Shaping a nanobody against a phage membrane lipoprotein

The starting design was a 125-residue nanobody set against a membrane lipoprotein, or possibly one domain of it, from an unclassified Caudoviricetes phage.

Target sequence: MLPNLQKSYPVLISSVLLGCGNPVILSESYSTEQQAVVRFLKDNIITLKILTSQQEMLGWVLKCGDGFKHTVAEVGGLSNILTPPKVSGCKVSALVHTHPRVPKGYTVDFFSEEDIKTTYRWNSYILSQENCNIRFGSKLKNRDGTLLGKLKFCK

Starting nanobody: QVQLVESGGGSVQAGGSLRLSCAASGSDFGDSTIGWFRQAPGKEREGVAALNQRTGRAYYANSVKGRFTVSLDNAKNTVYLQMNSLKPEDTALYYCAADEYIPSGGMGLHGKTYWGQGTQVTVSA

Computed backbone of the complex, before any changes:
């Protein structure tokens, strides 16, 4: 493989399309929703390391034909980034977001009350930055969800 | 493997400016995110800024937002950190970091972050 072909991407002025809301930039296609989620998290490891206790990273996974694509990462406050993207030919499949690092003696490994509500609209994935655990939730009745694994390099 | 070399550090009085450079080389350097981190004596390393090379999207720690700007020169494979309105608390060893290139369709939860050796920034009152 010749990786040099990938590093010549031009950086356009501002690199983000300006205009009617945030542009939707999508990844390449992955075979499963979970693969897209993991790739989204791994592609943003450096960004995860700069977030504060007041910031969360968020992305969406869309089903586009037979494949799944993820959005670019958005960073925001704890409550104001739940506008699902509209992309022709795709349907929103999942939400992925992070819970920030917290002082010792506290844990945010689990779904919050608002997160639980969100699992009734979309499949939901959370990354706990404190413990680097990835959890999956769908139509949850409690905070637990399913532990999928650990993103070892999230710290 | 990726190699990162920082430069541009130095001493400056509060209110001044510096521009750091992170030159990247190696066969596996993709269009991933390049980040800036800093570590002051006796403190843990902290993130400062990150730039996604593919999209040009930048992220900043709250302590530097509005004062620091990250940018990319594709022709030189170099990421810059422009630091304005410097404060004594910005004094630290500054590092750049890059993620290992992960081929399309990669599986699993492993990866690697490569770090430079750092460049010192000292801001006097």
């Amino acid at each position: 493989m010749l990786p040099n072909l990938q590093k010549s991407y031009p950086v356009l002025i501002s690199s983000v399309l300006l205009g009617c809301g945030n542009p939707v930039i999508l990844s390449e296609s992955y075979s499963t929703e979970q693969q897209a989620v993991v790739r989204f998290l791994k592609d943003n490891i450096i960004t995860l390391k700069i977030l504060t206790s007041q910031q969360e990273m968020l992305g969406w996974v869309l089903k586009c034909g037979d494949g799944f694509k993820h959005t670019v990462a958005e960073v925001g406050g704890l409550s104001n980034i739940l506008t699902p993207p509209k992309v022709s030919g795709c349907k929103v499949s999942a939400l992925v977001h992070t819970h920030p690092r917290v002082p010792k003696g506290y844990t945010v490994d689990f779904f919050s009350e608002e997160d639980i509500k969100t699992t009734y609209r979309w499949n939901s994935y959370i990354l706990s930055q404190e413990n680097c655990n990835i959890r999956f939730g769908s139509k949850l009745k409690n905070r637990d969800g399913t532990l999928l694994g650990k993103l070892k390099f999230c710290k | 493997q990726v190699q990162l070399v920082e430069s541009g550090g130095g001493s400056v009085q509060a209110g001044g400016s510096l521009r750091l450079s992170c030159a990247a080389s190696g066969s596996d350097f993709g269009d991933s995110t390049i980040g800036w981190f800093r570590q002051a004596p006796g403190k843990e390393r902290e993130g400062v800024a990150a730039l996604n090379q593919r999209t040009g999207r930048a992220y900043y720690a709250n302590s530097v937002k509005g004062r620091f700007t990250v940018s990319l020169d594709n022709a030189k494979n170099t990421v810059y950190l422009q630091m304005n309105s410097l404060k004594p608390e910005d004094t630290a060893l500054y590092y750049c970091a890059a993620d290992e290139y992960i081929p399309s369709g990669g599986m699993g939860l492993h990866g690697k972050t490569y770090w430079g050796q750092g460049t010192q920034v000292t801001v006097s009152a």

All structures and outcomes here came from computed predictions, not measurements. Numbering runs sequentially along each chain, without an antibody scheme.

The nanobody straddled the target's helical stretch around I46, which its T33 (CDR1), F37 (framework) and D99 (CDR3) all touched. CDR2 reached target I25 and V72 to V75, while CDR3 lay against target V38, K42, G149 and K150. This design was the first baseline, and mutations were carried forward only when they improved on the current baseline.

1. The first round combined T55G and S104R. T55 in CDR2 had rested on target I25 and V72, while S104 in CDR3 had no steady partner. The pair probably left the nanobody binding far less tightly, by prediction. No reliable pose emerged, so lost threonine packing was only a possible cause.

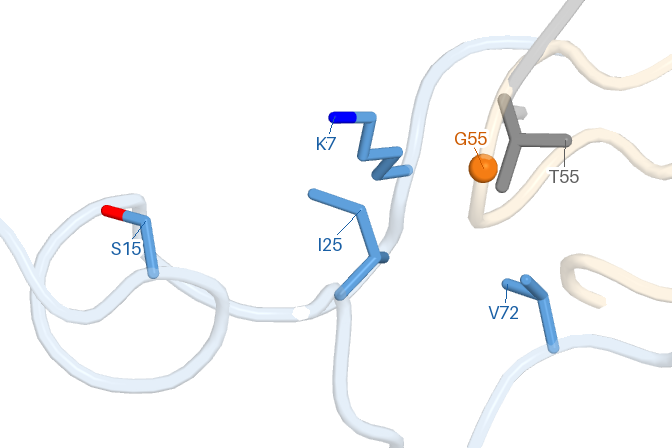
T55G near target I25 and V72, with the old side chain gray, the new one orange and target residues blue. Only one of the repeated predictions is pictured each time, with dashes for its possible hydrogen bonds; the text counts only contacts that most of the models share.

2. S27D changed a CDR1 residue without lasting contacts, and H110D a CDR3 residue whose backbone hydrogen-bonded to target K42. Given both, the model expected improved binding, and they entered the baseline. D110 kept that bond, D27 stayed free, and a shifted pose brought binder T113 onto target K49. Added negative charge may have suited this lysine-rich surface.

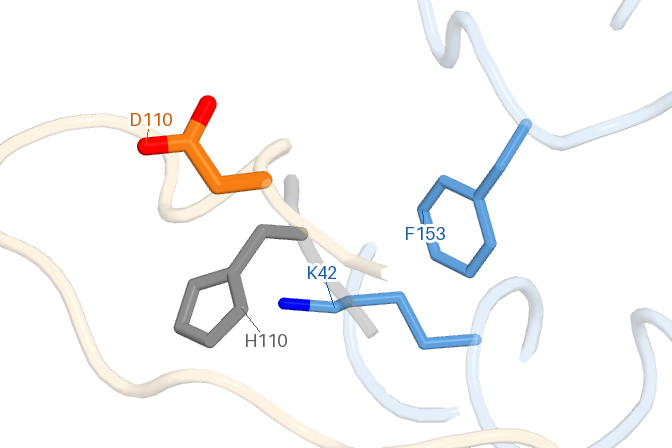
H110D beside target K42 and F153.

3. Next came T33D and R57K. T33 had touched target I46 and the D43 backbone; R57 in CDR2 had met target V72 and salt-bridged E74. Against the baseline, the pair raised predicted affinity and was kept. D33 hydrogen-bonded to the target backbone at D43, I45, I46 and T47, and to the T47 side chain, plausibly capping exposed amides at the start of a helix. K57 traded the bridge for a bond to the target's A73 backbone. Neither mutation was tested alone.

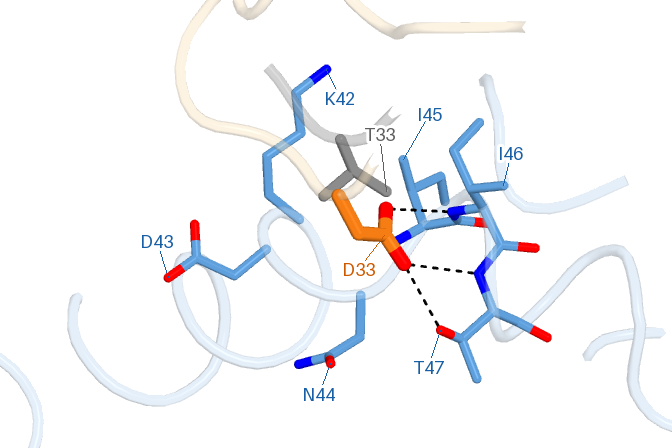
T33D along target residues K42 to T47.

4. G35L and G111R replaced glycines that had only grazed the target, at I46 and at K42 and F153 respectively. Modelling suggested that they left binding much weaker. The complex could not be placed with confidence; perhaps these sites lacked room for large side chains.

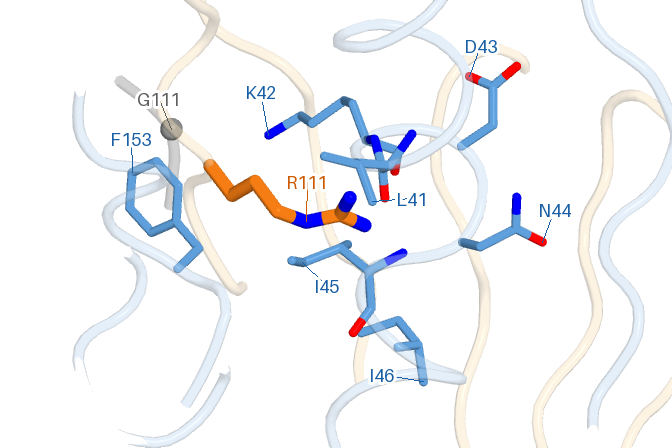
G111R laid onto the earlier pose, near target K42, I45 and F153.

5. R54I and T55I both altered CDR2. R54 had formed salt bridges with target E28 and D43, and T55 had leaned on target I25 and V72. With these mutations, expected binding diminished. I55 preserved the packing, but I54 merely brushed target K7, pointing to the lost charge pairs as the likelier cost.

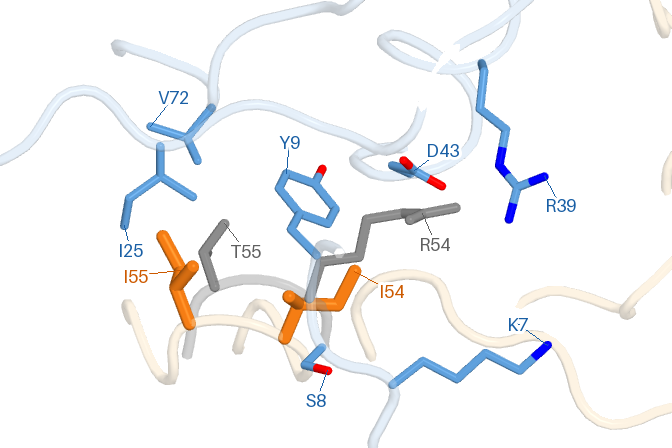
R54I and T55I among target K7, I25, D43 and V72.

6. R54H revisited the arginine bridging target E28 and D43, while G111Y enlarged the CDR3 glycine near target K42 and F153. Predicted affinity fell far below the baseline. Y111 settled against target I45 and F153, but H54 scarcely reached D43. Histidine, shorter and mostly neutral, was probably a poor substitute for arginine.

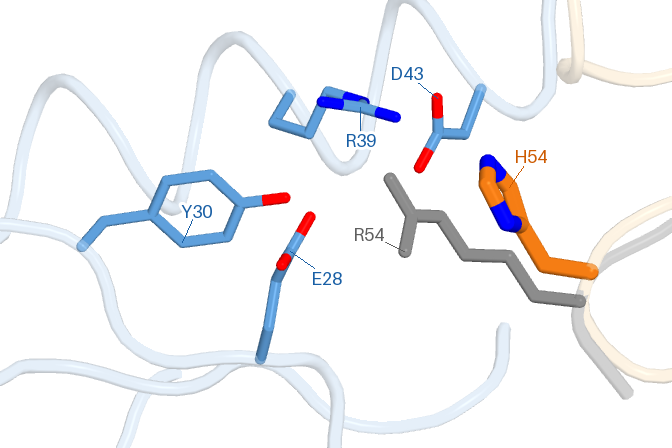
R54H with target E28, Y30, R39 and D43.

7. Y101E and G111V changed CDR3, where Y101 had lain against target K42 and G111 had skimmed it. The pair probably loosened binding, according to the model. E101 bridged to target R39 and V111 met K42 and I45, but binder D31 lost its own bridge to R39, and binder D33 lost bonds to the target backbone. The new contacts apparently displaced more useful ones.

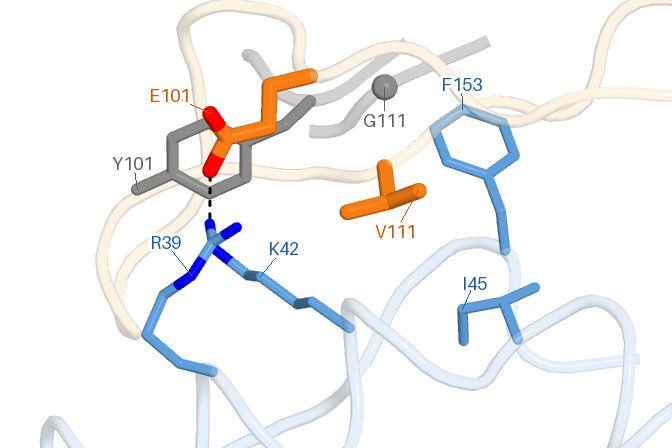
G111V and Y101E near target R39, K42, I45 and F153.

8. This round paired Y59H with Y101R. Y59 in CDR2 had covered target T47, I50, L51 and V75 and hydrogen-bonded to Q55; Y101 had touched target K42. Given the pair, the model expected stronger binding, and both joined the baseline. H59 retained the packing without the hydrogen bond, and R101 had no stable partner. The gain may have come from a shifted pose, which brought binder N52, I102 and M107 to target D43, R39 and Q35 respectively.

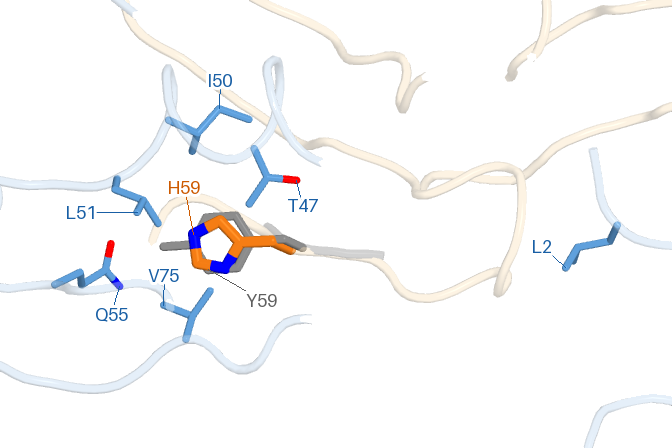
Y59H among target T47, I50, L51, Q55 and V75.

9. H59Y restored tyrosine at the target patch around I50 and V75, and A97W replaced a CDR3 alanine just reaching target I46. Relative to the baseline, computed affinity dropped sharply. W97 met target K49, Y59 moved to I46, and binder D33 lost part of its backbone network. Since earlier baselines had accommodated Y59, tryptophan's bulk was the stronger suspect.

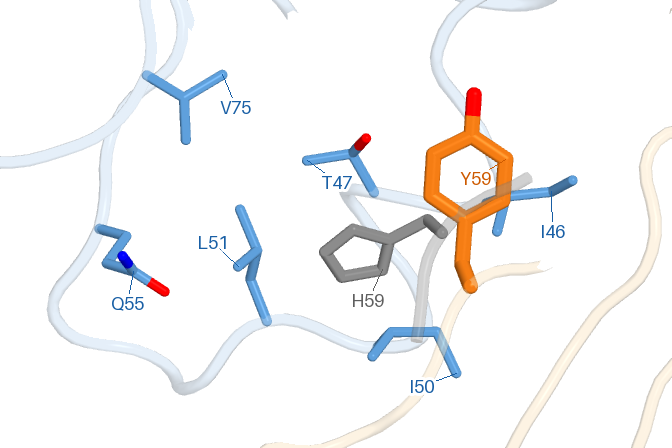
H59Y with target I46, T47, I50 and V75.

10. A50Q lengthened a CDR2 residue seated on target I46 and T47; I102V shortened a CDR3 residue lying on target R39 and K42. Together they were predicted to leave the nanobody binding far less tightly. No dependable pose remained to explain this, although glutamine may have crowded the helix.

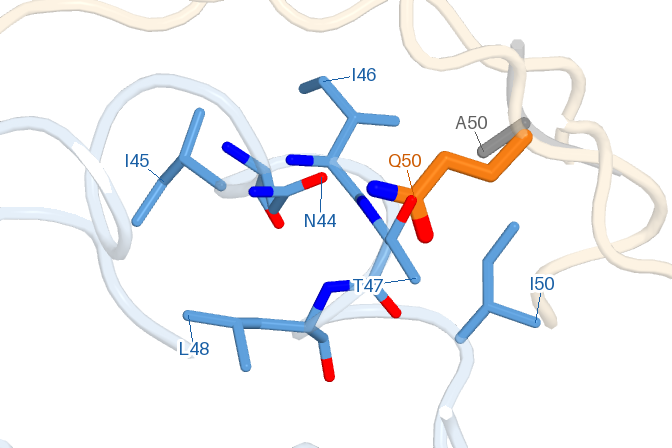
A50Q laid onto the earlier pose, beside target I46, T47 and I50.

11. I102N and T113A followed in CDR3. I102 had contacted target R39 and K42, and T113 had hydrogen-bonded to target K49. For this pair, the model anticipated diminished binding. N102 found no steady contact, and A113 touched target F153 instead of K49. Losing either nonpolar packing or the hydroxyl could have mattered.

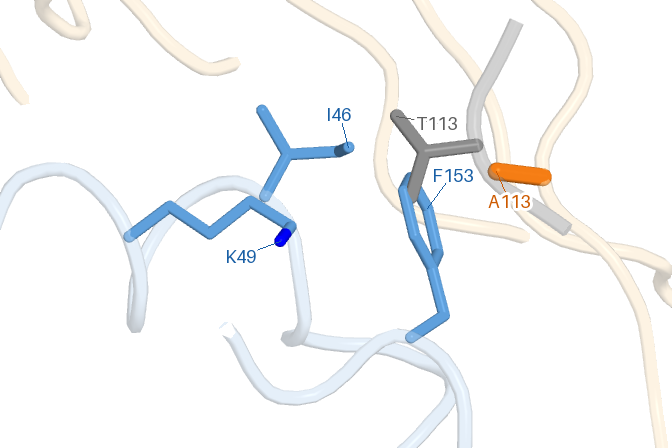
T113A near target I46, K49 and F153.

12. A97F and M107F put aromatic rings into CDR3, where A97 had grazed target I46 and M107 had spanned target Q34, Q35 and V38. They greatly lowered predicted affinity from the baseline. The pose was uncertain, but crowding at position 97 would also fit round 9.

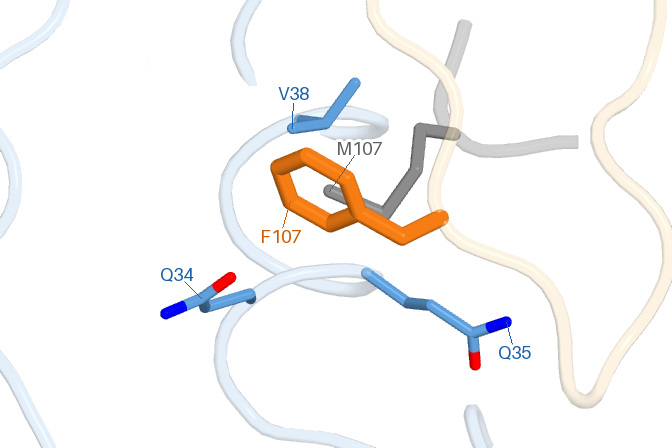
M107F beside target Q34, Q35 and V38.

13. D33G removed the side chain bonded to the target backbone from I45 to T47, and G56D changed a CDR2 residue with no regular partner. The modelled result was probably a looser complex. G33 only brushed target I46, and D56 target V11, supporting the idea that aspartate at 33 had been an anchor.

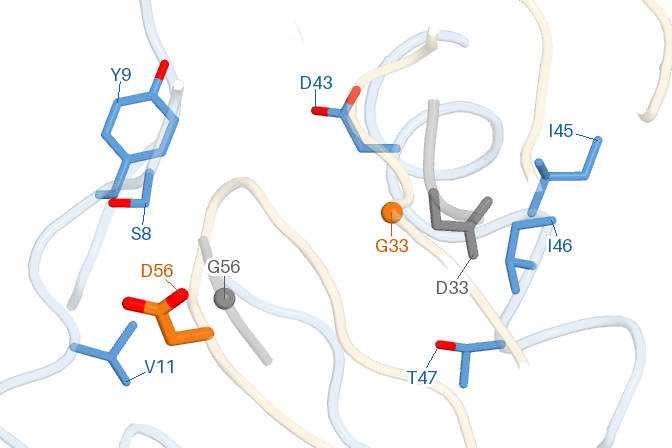
D33G and G56D with target V11, D43, I45, I46 and T47.

14. K57R and L109I were conservative swaps. K57 by now engaged target V72, A73 and E74; L109 touched target V38 and shared a backbone hydrogen bond with K152. Given these swaps, weaker binding was expected. R57 kept only the E74 salt bridge, while I109 kept its backbone bond but exchanged V38 for target L151. Shape seemed to matter even with charge and hydrophobicity conserved.

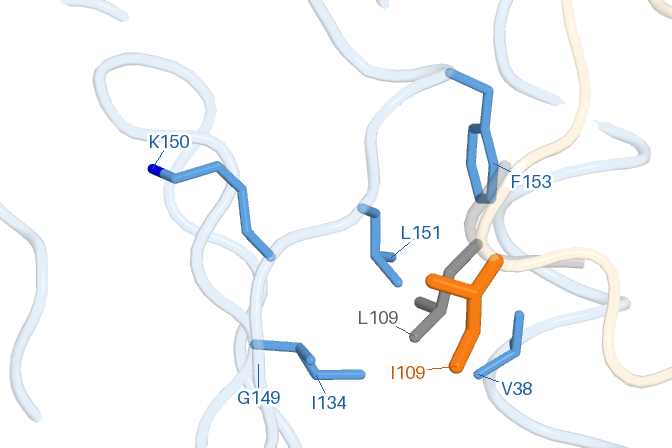
L109I among target V38, I134, G149 and L151.

15. G108K and D110Y altered CDR3. G108 had lightly touched target V38, K42 and L151, and D110 had bonded to target K42 and salt-bridged K152. Compared with the baseline, predicted affinity was much lower. K108 gained no firm contact, and Y110 simply rested on K152. Removing an acid and adding a base probably suited these target lysines poorly.

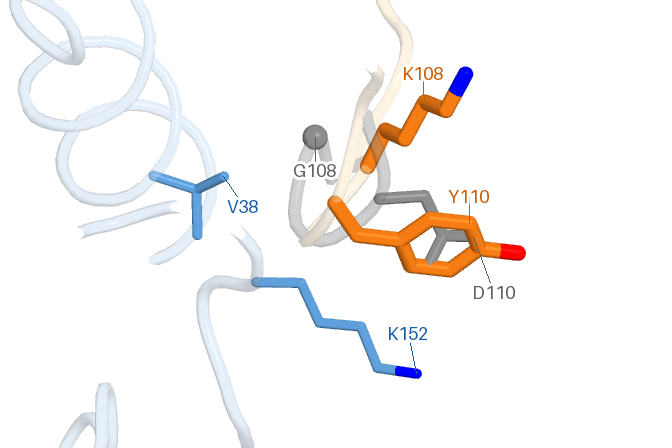
D110Y and G108K near target V38 and K152.

16. I102T and T113V returned to the isoleucine against target R39 and K42 and the threonine bonded to target K49. These mutations probably weakened binding, as computed. T102 made only a backbone bond to R39, and V113 turned to target F153. Valine resembles threonine but lacks its hydroxyl, so the reasoning of round 11 plausibly applied again.

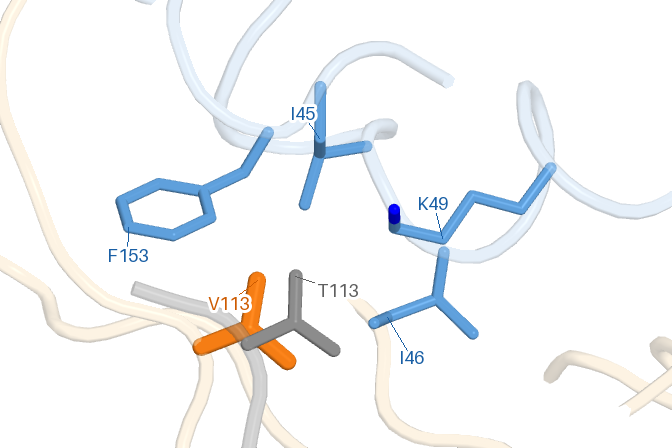
T113V with target I45, I46, K49 and F153.

17. K57L replaced the lysine engaging target V72, A73 and E74, and G106Y a CDR3 glycine at the edge of target Q35. Given both, the model expected reduced binding. L57 kept only V72, Y106 hardly reached target K42, and binder H59 slipped off target I50 and L51. Leucine's inability to make lysine's polar contacts likely contributed.

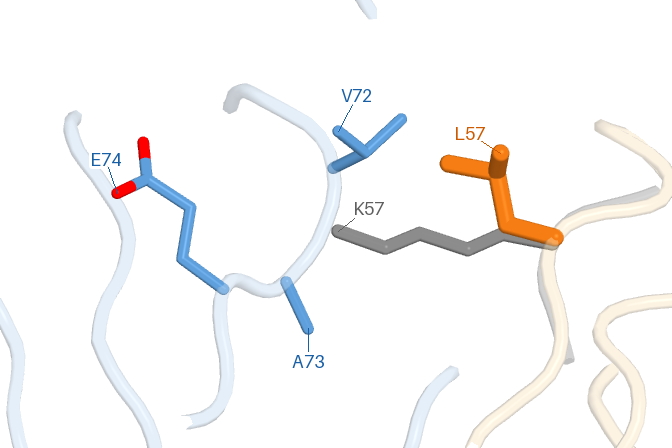
K57L beside target V72, A73 and E74.

18. D33Y and I34V changed CDR1, where D33 had held the target backbone around I45 to T47 and I34 had skimmed target I46. They took predicted affinity far beneath the baseline. No trustworthy pose resulted, but a bulky ring was unlikely to reproduce aspartate's hydrogen bonds.

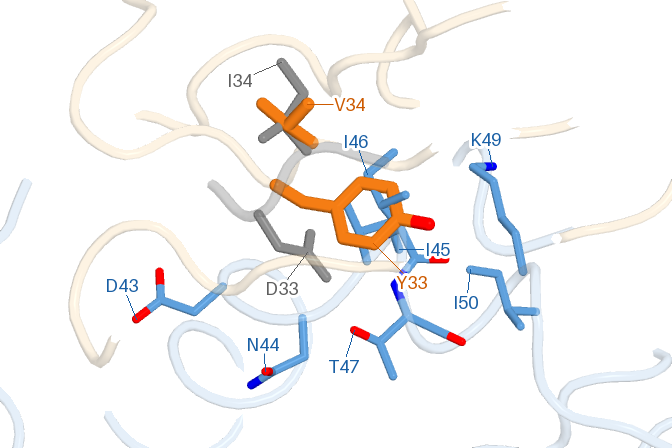
D33Y and I34V laid onto the earlier pose, along target D43 to T47.

The best design was that of round 8, carrying S27D, T33D, R57K, Y59H, Y101R and H110D. It was predicted to bind far better than the start, with a confidently modelled interface.

Final nanobody: QVQLVESGGGSVQAGGSLRLSCAASGDDFGDSDIGWFRQAPGKEREGVAALNQRTGKAHYANSVKGRFTVSLDNAKNTVYLQMNSLKPEDTALYYCAADERIPSGGMGLDGKTYWGQGTQVTVSA

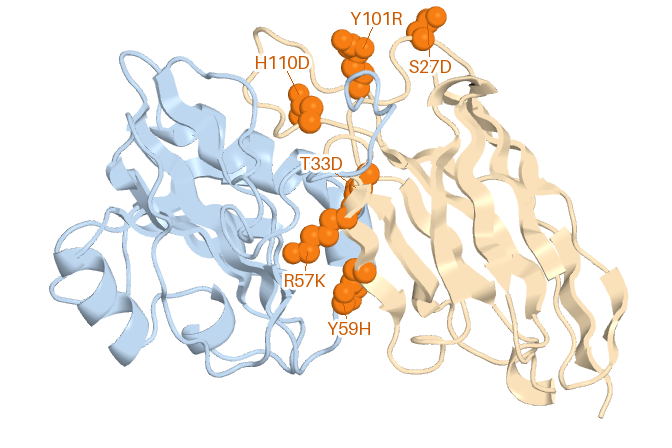
The whole final complex, with the target pale blue, the binder pale orange and side chains differing from the start as orange spheres.

Because mutations came in pairs, preferences at single positions remained inferences. At the centre, the predictions favored a short acid at binder position 33, bonded to the target backbone from I45 to T47, with F37, a small A50 and H59 covering target I46, T47 and I50. Around that core they favored complementary charges: binder R54 and K57 facing target D43 and E74, and binder D99 and D110 facing target K42 and K152. Nonpolar I102, M107 and L109 suited the target helix from Q34 to K42, and the hydroxyl of binder T113 suited target K49.

The predictions disfavored designs that enlarged binder positions 35, 50, 97, 108 or 111, or removed the charges at 33, 54, 57 or 110, even when new contacts appeared elsewhere.